Designing a nanobody against adenain, one mutant at a time

The target was adenain from Trichonephila clavipes, possibly a single domain of the full protein: MDGNQIQFILSHDPVTAPFFRGVYASDTIPILKKKSTIVVNLDASSQPGSHWLAFYHENNCIEFFDSYGYPPEYYGEGFRDFVSKFSTVSWNCIPFQSPTSNVCGAYCIYFIFKRSQGNSMYSITNTLLHCQKNDFRIFQFVKKRYGVRMIFRQ

The starting binder was a 120-residue nanobody (VHH): QVQLQESGGGLVQAGGSLRLSCAASGSNIPLYRRDWDRQAPGKQRELVATIYSSGIIDYADSVKGRFTISRDNAKNTVYLQMNSLKPEDTAVYYCNAEYLNDVGIMIIYWGQGTQVTVSS

Predicted starting complex, target first:
Amino acid sequence: MDGNQIQFILSHDPVTAPFFRGVYASDTIPILKKKSTIVVNLDASSQPGSHWLAFYHENNCIEFFDSYGYPPEYYGEGFRDFVSKFSTVSWNCIPFQSPTSNVCGAYCIYFIFKRSQGNSMYSITNTLLHCQKNDFRIFQFVKKRYGVRMIFRQ
Amino acid sequence: QVQLQESGGGLVQAGGSLRLSCAASGSNIPLYRRDWDRQAPGKQRELVATIYSSGIIDYADSVKGRFTISRDNAKNTVYLQMNSLKPEDTAVYYCNAEYLNDVGIMIIYWGQGTQVTVSS
Repeated sequence: MDGNQIQFILSHDPVTAPFFRGVYASDTIPILKKKSTIVVNLDASSQPGSHWLAFYHENNCIEFFDSYGYPPEYYGEGFRDFVSKFSTVSWNCIPFQSPTSNVCGAYCIYFIFKRSQGNSMYSITNTLLHCQKNDFRIFQFVKKRYGVRMIFRQ
Repeated sequence: QVQLQESGGGLVQAGGSLRLSCAASGSNIPLYRRDWDRQAPGKQRELVATIYSSGIIDYADSVKGRFTISRDNAKNTVYLQMNSLKPEDTAVYYCNAEYLNDVGIMIIYWGQGTQVTVSS
């Protein structure tokens, strides 16, 4: 799943579109001042996408969702500096995605979709923590809802 | 939910002392770690001192022997006693607190910062 697919899906879903601000490279992350969601590639704007990360912002609180469960600073000083500007920073410490699967973009879409519905990061994380086969379930969610051609790779 | 408020910053001459306070208000969630960070103009934010809920304390090398972090659990407040202040200690000082919840979400709360200015 590439950045254009993510951009199209989240900009056109009536659940996510009101809050979705776009897909960004790691060196182009915008200033967030309102309730909003973004997806960020860990690569700079000149690079092909390698891993997708999701952010949710509301009331000077930033939520960082990473399907691999790494903290923002793991991906570089730019991410650490970005999140440090908010009064509250949250991230999931538990990995949900298998290291060999290709579904990080689908996880970002899932997180943003559920968060845009009004589910908390706690509720979303709790569901993922207690479910089996999340990679396949998340893949199927995106395929069923958006009808995109995707190849599931474990 | 948890809000952190720094106080005690100001202008002081080199060799002087200041005591910073960081009061935590809101819910009574267990805060695993309390930090003091600082950021000088044009510099990256740096960790200055840490106190863990266990009582373990750690300091940046640049402040060891001059700064002391302490805690008053009854007031939910941490302090930074800064002695033998130098012009290079001039910065905005931030407190933060860390909480890891039962579903594996790490939450960091930041204060707004307090200015410390050390004149030569």

Residues are numbered sequentially along each chain, without an antibody numbering scheme. All the structures and binding outcomes here were predicted by a model, and none was measured.

The site on adenain consisted of a strand, T88 to N92, the loop residues at either end, and a helical face bearing M121, Y122, T125, N126 and L129. The target's charged helical residues E73, E77 and R80 lay nearby.

The starting nanobody engaged this site mainly through CDR3, its third binding loop. Its G104, M106, I108 and W110 formed main-chain hydrogen bonds with target C93, W91, V89 and S87, respectively, much as neighboring strands pair in a sheet. Binder M106 and I108 also rested against target W91, and binder Y109 against target T88. At the helix, binder N101, D102, V103 and I105 gathered around target Y122.

A script chose the changes. Each mutant was built from and compared with the best design so far, called the template.

1. M106W + I108V sharply decreased predicted affinity. Both CDR3 residues had paired with the target's strand and leaned on its W91, and with the changes the model could no longer place the nanobody reliably. Tryptophan is bulkier and stiffer than methionine, while valine has less reach than isoleucine. Crowding or lost packing could have been responsible, but neither change was tested alone. The starting design remained the template.

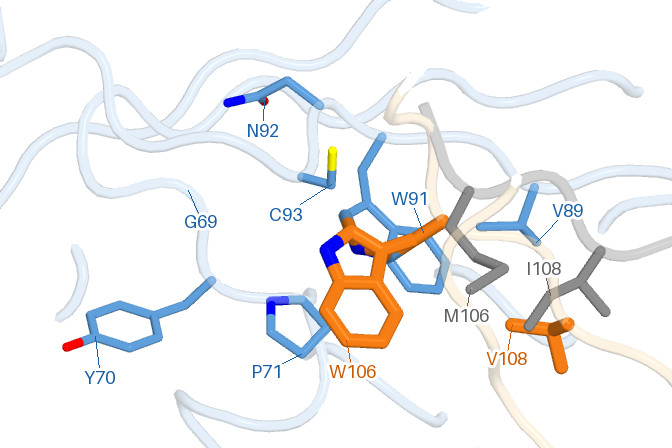
M106W + I108V, with old side chains in gray, new ones in orange and target residues, including V89, W91 and C93, in blue. Each close-up shows one of several predicted models, with close polar atoms joined by dashes; the text counts only contacts that most of the models share.

2. Y32I + Y52T increased predicted affinity, and both changes entered the template. They replaced tyrosines in CDR1 and CDR2 with smaller, branched side chains. Neither position was in consistent contact with adenain before or after, so the contacts did not explain the gain, and it could not be assigned to either change.

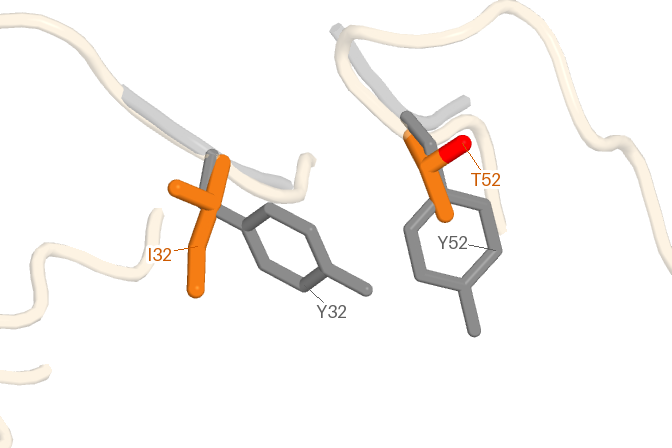
Y32I + Y52T, with no target residue near enough to be drawn.

3. With D102T, predicted affinity decreased. The CDR3 aspartate had both hydrogen-bonded to target Y122 and packed against it. Threonine preserved a hydrogen bond but lost the packing, which suggested that the fit against this tyrosine mattered as well as the polar link. The template kept D102.

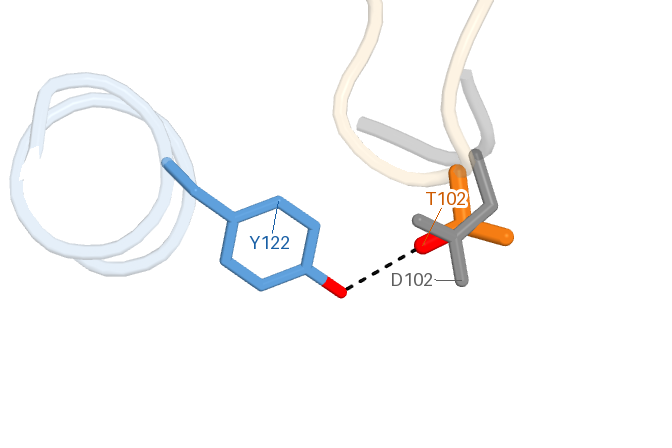
D102T beside target Y122.

4. E98R brought an increase in predicted affinity and was carried forward. The glutamate in CDR3 had made no lasting contact with the target, and the arginine only grazed target W91. Elsewhere, the nanobody's framework residue Q44 came to rest against target E77. Swapping a negative charge for a positive one may have suited a surface carrying the acidic E73 and E77, although no salt bridge appeared in this mutant.

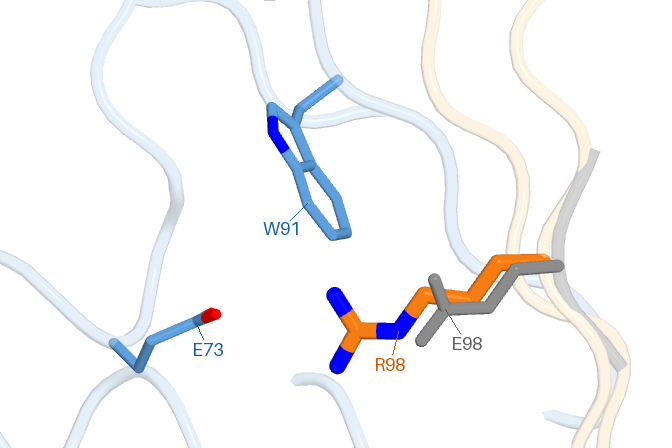
E98R with target E73 and W91.

5. Predicted affinity decreased steeply with G104D + I105D, and the template stayed as it was. Binder G104 had bonded to the backbone of target C93, while binder I105 had nestled among M121, Y122 and T125 of the target helix. The mutant had no dependable binding pose. Burying a carboxylate in place of isoleucine is usually costly because it must shed its water, which made I105D a plausible cause, though G104D could have contributed too.

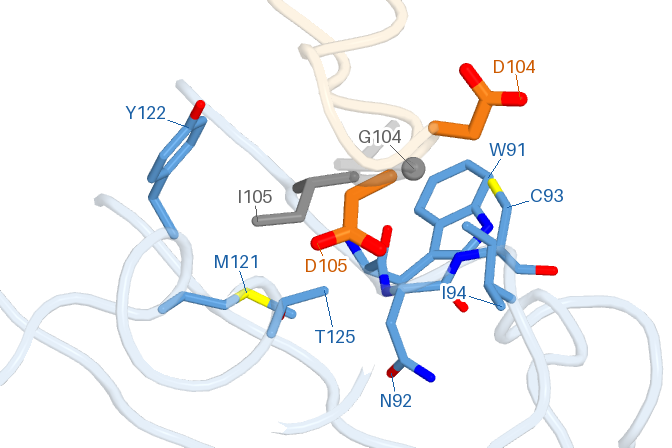
G104D + I105D overlaid on the template's pose, with target residues including C93, M121, Y122 and T125.

6. N101S + Y109P caused a large decrease in predicted affinity. In the template, N101 had touched target Y122 and Y109 had touched target T88, but the model found no convincing arrangement for the mutant. Proline restricts the backbone, and here it fell between binder I108 and W110, both paired with the target's main chain. It may have distorted that pairing, although the effect of the shorter side chain at 101 could not be separated out.

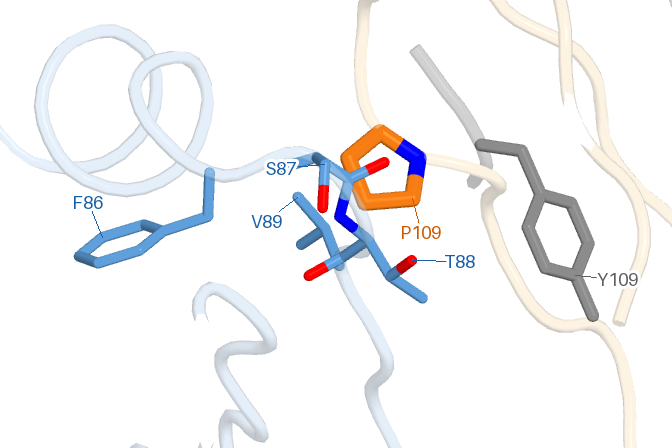
Y109P superimposed on the template's pose, alongside target F86, S87, T88 and V89.

7. N101G decreased predicted affinity. Without a side chain, position 101 lost its hold on target Y122, and the neighboring binder residue D102 lost both its hydrogen bond and its packing with the same tyrosine. Glycine allows many backbone conformations, so the change probably loosened this part of CDR3 as well as removing a contact.

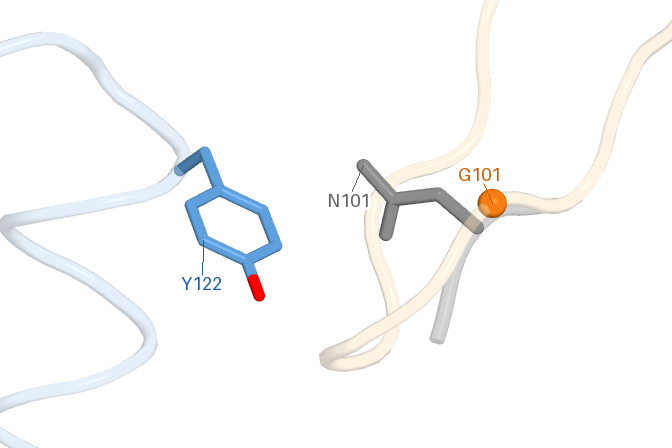
N101G next to target Y122.

8. For N101F, predicted affinity decreased greatly. Phenylalanine still lay against target Y122, as asparagine had, but binder V103 came away from target Y122 and N126, and binder I105 from target T125. The larger ring seemed to keep its own contact at its neighbors' expense. Together with the glycine mutant, this suggested that asparagine helped seat the surrounding loop on the helix.

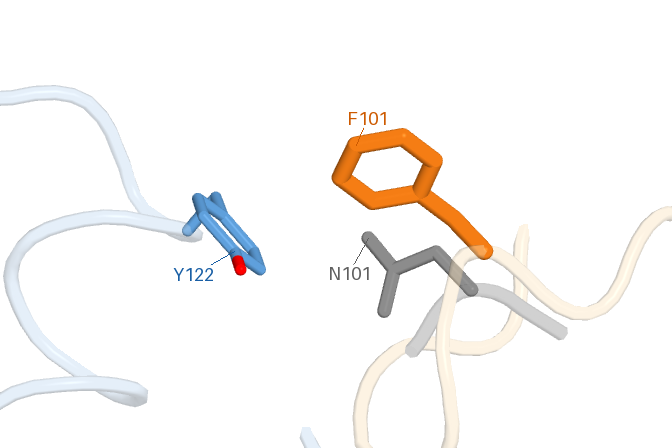
N101F and the target's Y122.

9. L100Y + I105W led to a steep decrease in predicted affinity. Binder L100 had only brushed target C93, whereas I105 had fitted against target M121, Y122 and T125. With large aromatic residues at both CDR3 positions, no reliable complex emerged. The space beside the helix may have been too tight for tryptophan, but the tyrosine could also have interfered.

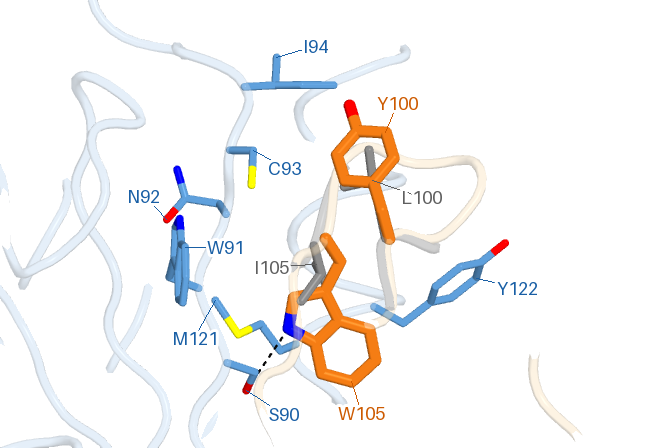
L100Y + I105W among target residues including W91, C93, M121 and Y122.

10. R98F decreased predicted affinity, so the arginine stayed. Its glancing contact with target W91 disappeared, the phenylalanine found no stable partner, and binder Q44 parted from target E77. An aromatic ring near a tryptophan did not guarantee stacking. Arginine had now outperformed both an acidic and a hydrophobic residue here, consistent with a benefit from positive charge.

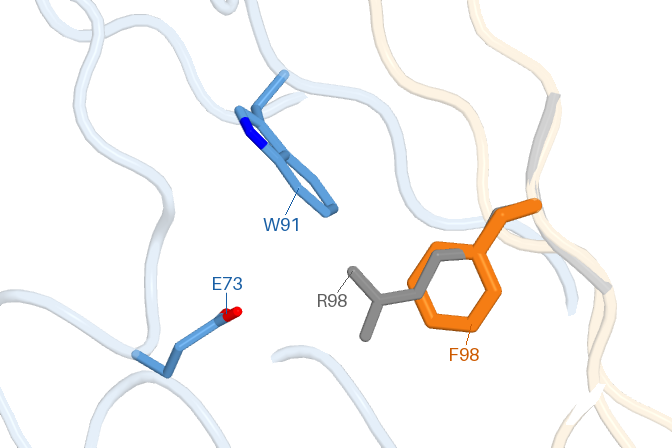
R98F shown with target E73 and W91.

11. Predicted affinity decreased with I105L + I107N. Leucine kept the isoleucine's contacts with target M121, Y122 and T125 and added target N92. At binder position 107, a light touch on target T88, V89 and S90 became a hydrogen bond to S90, while binder Q44 lost its contact with target E77. The new contacts did not account for the decrease, though a hydrogen bond can add little when it merely replaces one to water.

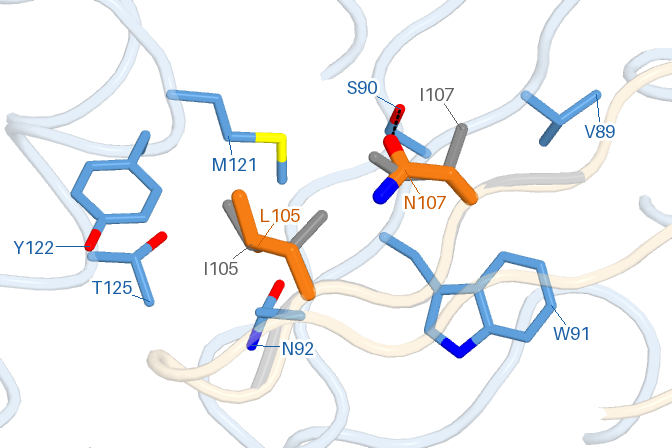
I105L + I107N with target residues including S90, N92, M121, Y122 and T125.

12. V103S + I108M decreased predicted affinity. Valine had spanned target Y122, T125, N126 and L129, whereas serine touched Y122 and hydrogen-bonded to N126. Methionine retained the backbone bond to target V89 and the packing with W91, and also pressed against V89. Binder R98 formed a salt bridge with target E73 but came near the similarly charged target R80, and binder Q44 left target E77. Reduced nonpolar coverage of the helix was one possible cause among these shifts.

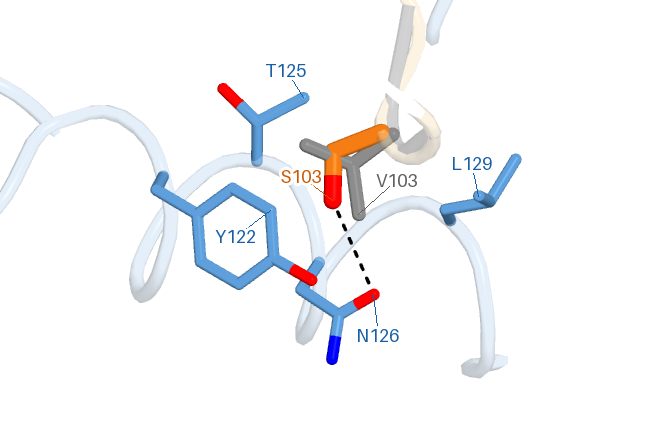
V103S facing target Y122, T125, N126 and L129.

13. With I108L, predicted affinity increased, and this mutant became the template. Like isoleucine, leucine bonded through its backbone to target V89 and lay against target W91. The two side chains differ only in where they branch, so leucine may have matched the tryptophan's surface better, though the contacts showed no gain. Binder Q44 again lost its packing with target E77, so that contact was evidently not required for an improvement.

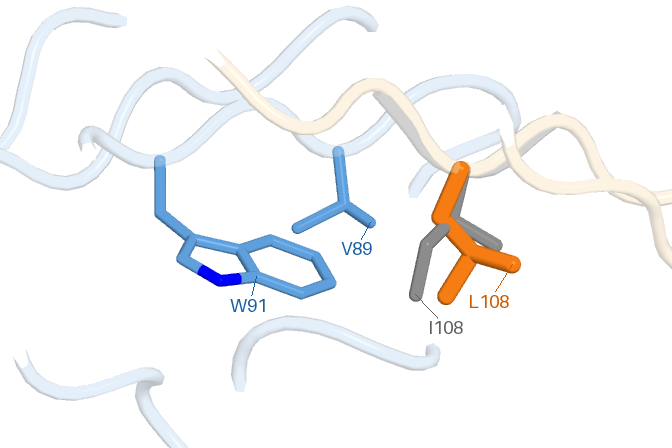
I108L beside target V89 and W91.

14. Y109L produced a decrease in predicted affinity. Leucine still met target T88 from this position at the end of CDR3, and binder L100 settled against target C93. The contacts alone offered no explanation. Tyrosine's broad, flat ring may simply have covered this part of the strand better than a branched side chain could.

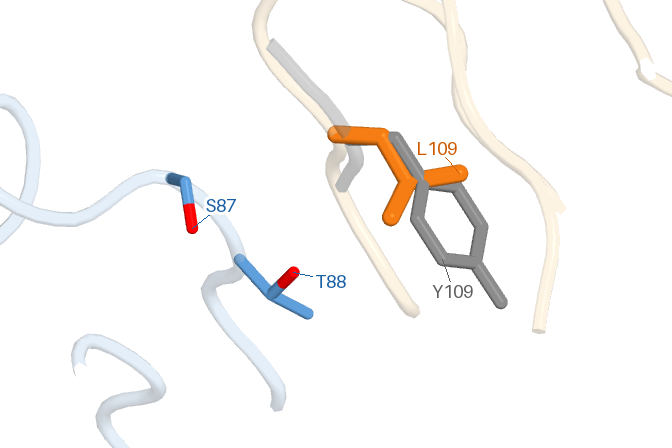
Y109L near target S87 and T88.

15. G104L left predicted affinity essentially unchanged, and the template kept its glycine. The main-chain bond to target C93 survived, the new side chain reached target I94, and binder L100 made closer contact with target C93. Position 104 therefore had room for a side chain, but the extra packing brought no clear benefit.

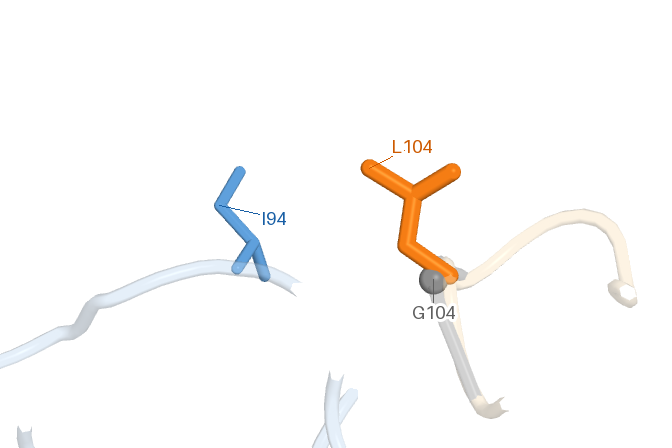
G104L with target I94.

16. D102F + V103L sharply decreased predicted affinity. Phenylalanine lost the aspartate's hydrogen bond and packing with target Y122, and binder N101 also came away from that tyrosine. Leucine at 103 kept the contacts that valine made in this template, with target Y122, N126 and L129. The losses pointed toward D102F, in line with the earlier threonine result, but V103L was never tested separately.

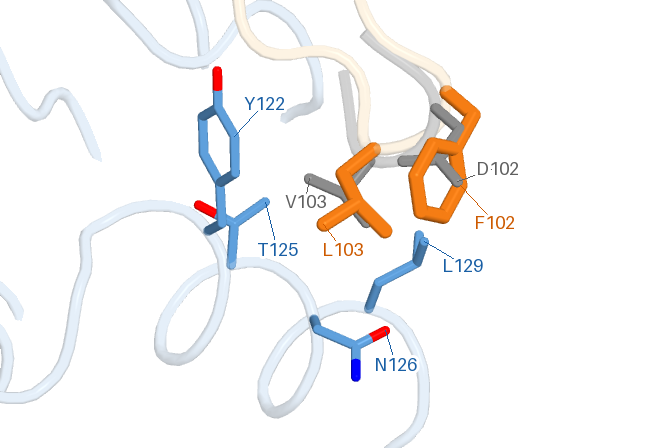
D102F + V103L with target Y122, T125, N126 and L129.

17. Predicted affinity decreased for Y109S. Where tyrosine had rested on target T88, the small serine only skimmed target S87 and T88. Neither a small hydroxyl-bearing residue nor the hydrophobic leucine had matched tyrosine, which supported the idea that its size and ring shape suited this position.

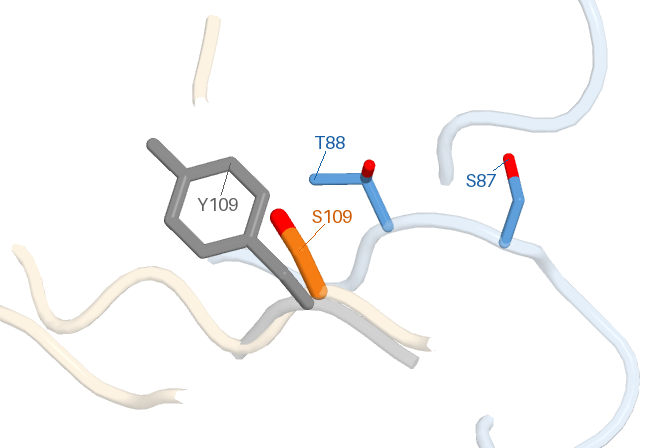
Y109S alongside target S87 and T88.

18. N101Q + G104H decreased predicted affinity and was not kept. Glutamine still touched target Y122. Histidine preserved the backbone bond to target C93, spread across target I94, Y122, T125, N126 and L129, and hydrogen-bonded to T125. Meanwhile, binder V103 lost its contacts with target Y122, N126 and L129. The histidine appeared to have displaced the valine, perhaps a poor trade, although the longer side chain at 101 may have shared the cost.

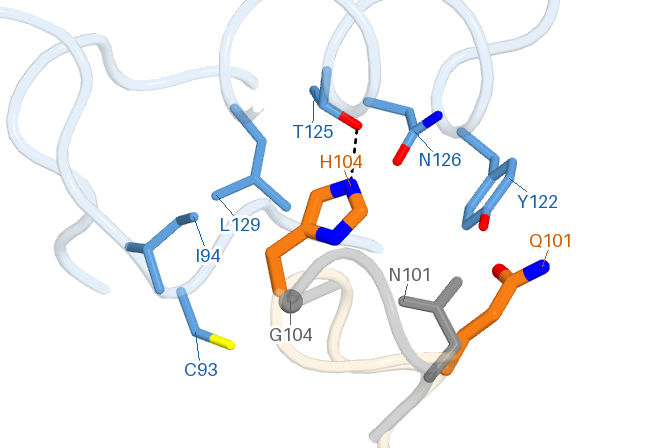
N101Q + G104H with target C93, I94, Y122, T125, N126 and L129.

The best design overall was mutant 13, which carried Y32I + Y52T + E98R + I108L: QVQLQESGGGLVQAGGSLRLSCAASGSNIPLIRRDWDRQAPGKQRELVATITSSGIIDYADSVKGRFTISRDNAKNTVYLQMNSLKPEDTAVYYCNARYLNDVGIMILYWGQGTQVTVSS

Its predicted affinity was far higher than that of the starting nanobody, and its interface was modelled with confidence. It retained the strand pairing and the cluster around target Y122. In the final model, binder Q44 also hydrogen-bonded to target E77 and R80, although its contacts had come and gone in earlier models.

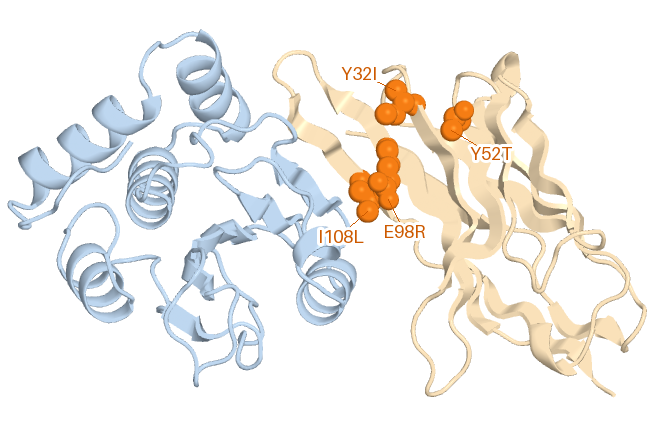
The final complex, with adenain in pale blue, the nanobody in pale orange and the side chains that differ from the start as orange spheres.

For a binder to this target, the predictions favored an extended backbone at positions 104, 106, 108 and 110, paired with adenain's C93, W91, V89 and S87. Along that stretch, they favored leucine at 108 against target W91, with methionine retained at 106, and tyrosine at 109 over target T88. Glycine was sufficient at 104, and leucine was tolerated.

At the helix, the best predictions kept asparagine at 101 and aspartate at 102 beside target Y122, with the compact hydrophobic residues valine and isoleucine at 103 and 105. Away from this core, they favored arginine at 98 and the pairing of isoleucine at 32 with threonine at 52.

The predictions argued against glycine or phenylalanine at 101, threonine at 102, and leucine or serine at 109. Paired changes that included acidic residues at 104 and 105, tryptophan at 105 or 106, phenylalanine at 102 or proline at 109 fared especially badly, though the individual effects were not isolated. Added contacts were no guarantee of higher predicted affinity, particularly when they came at the expense of neighbors already seated on the helix.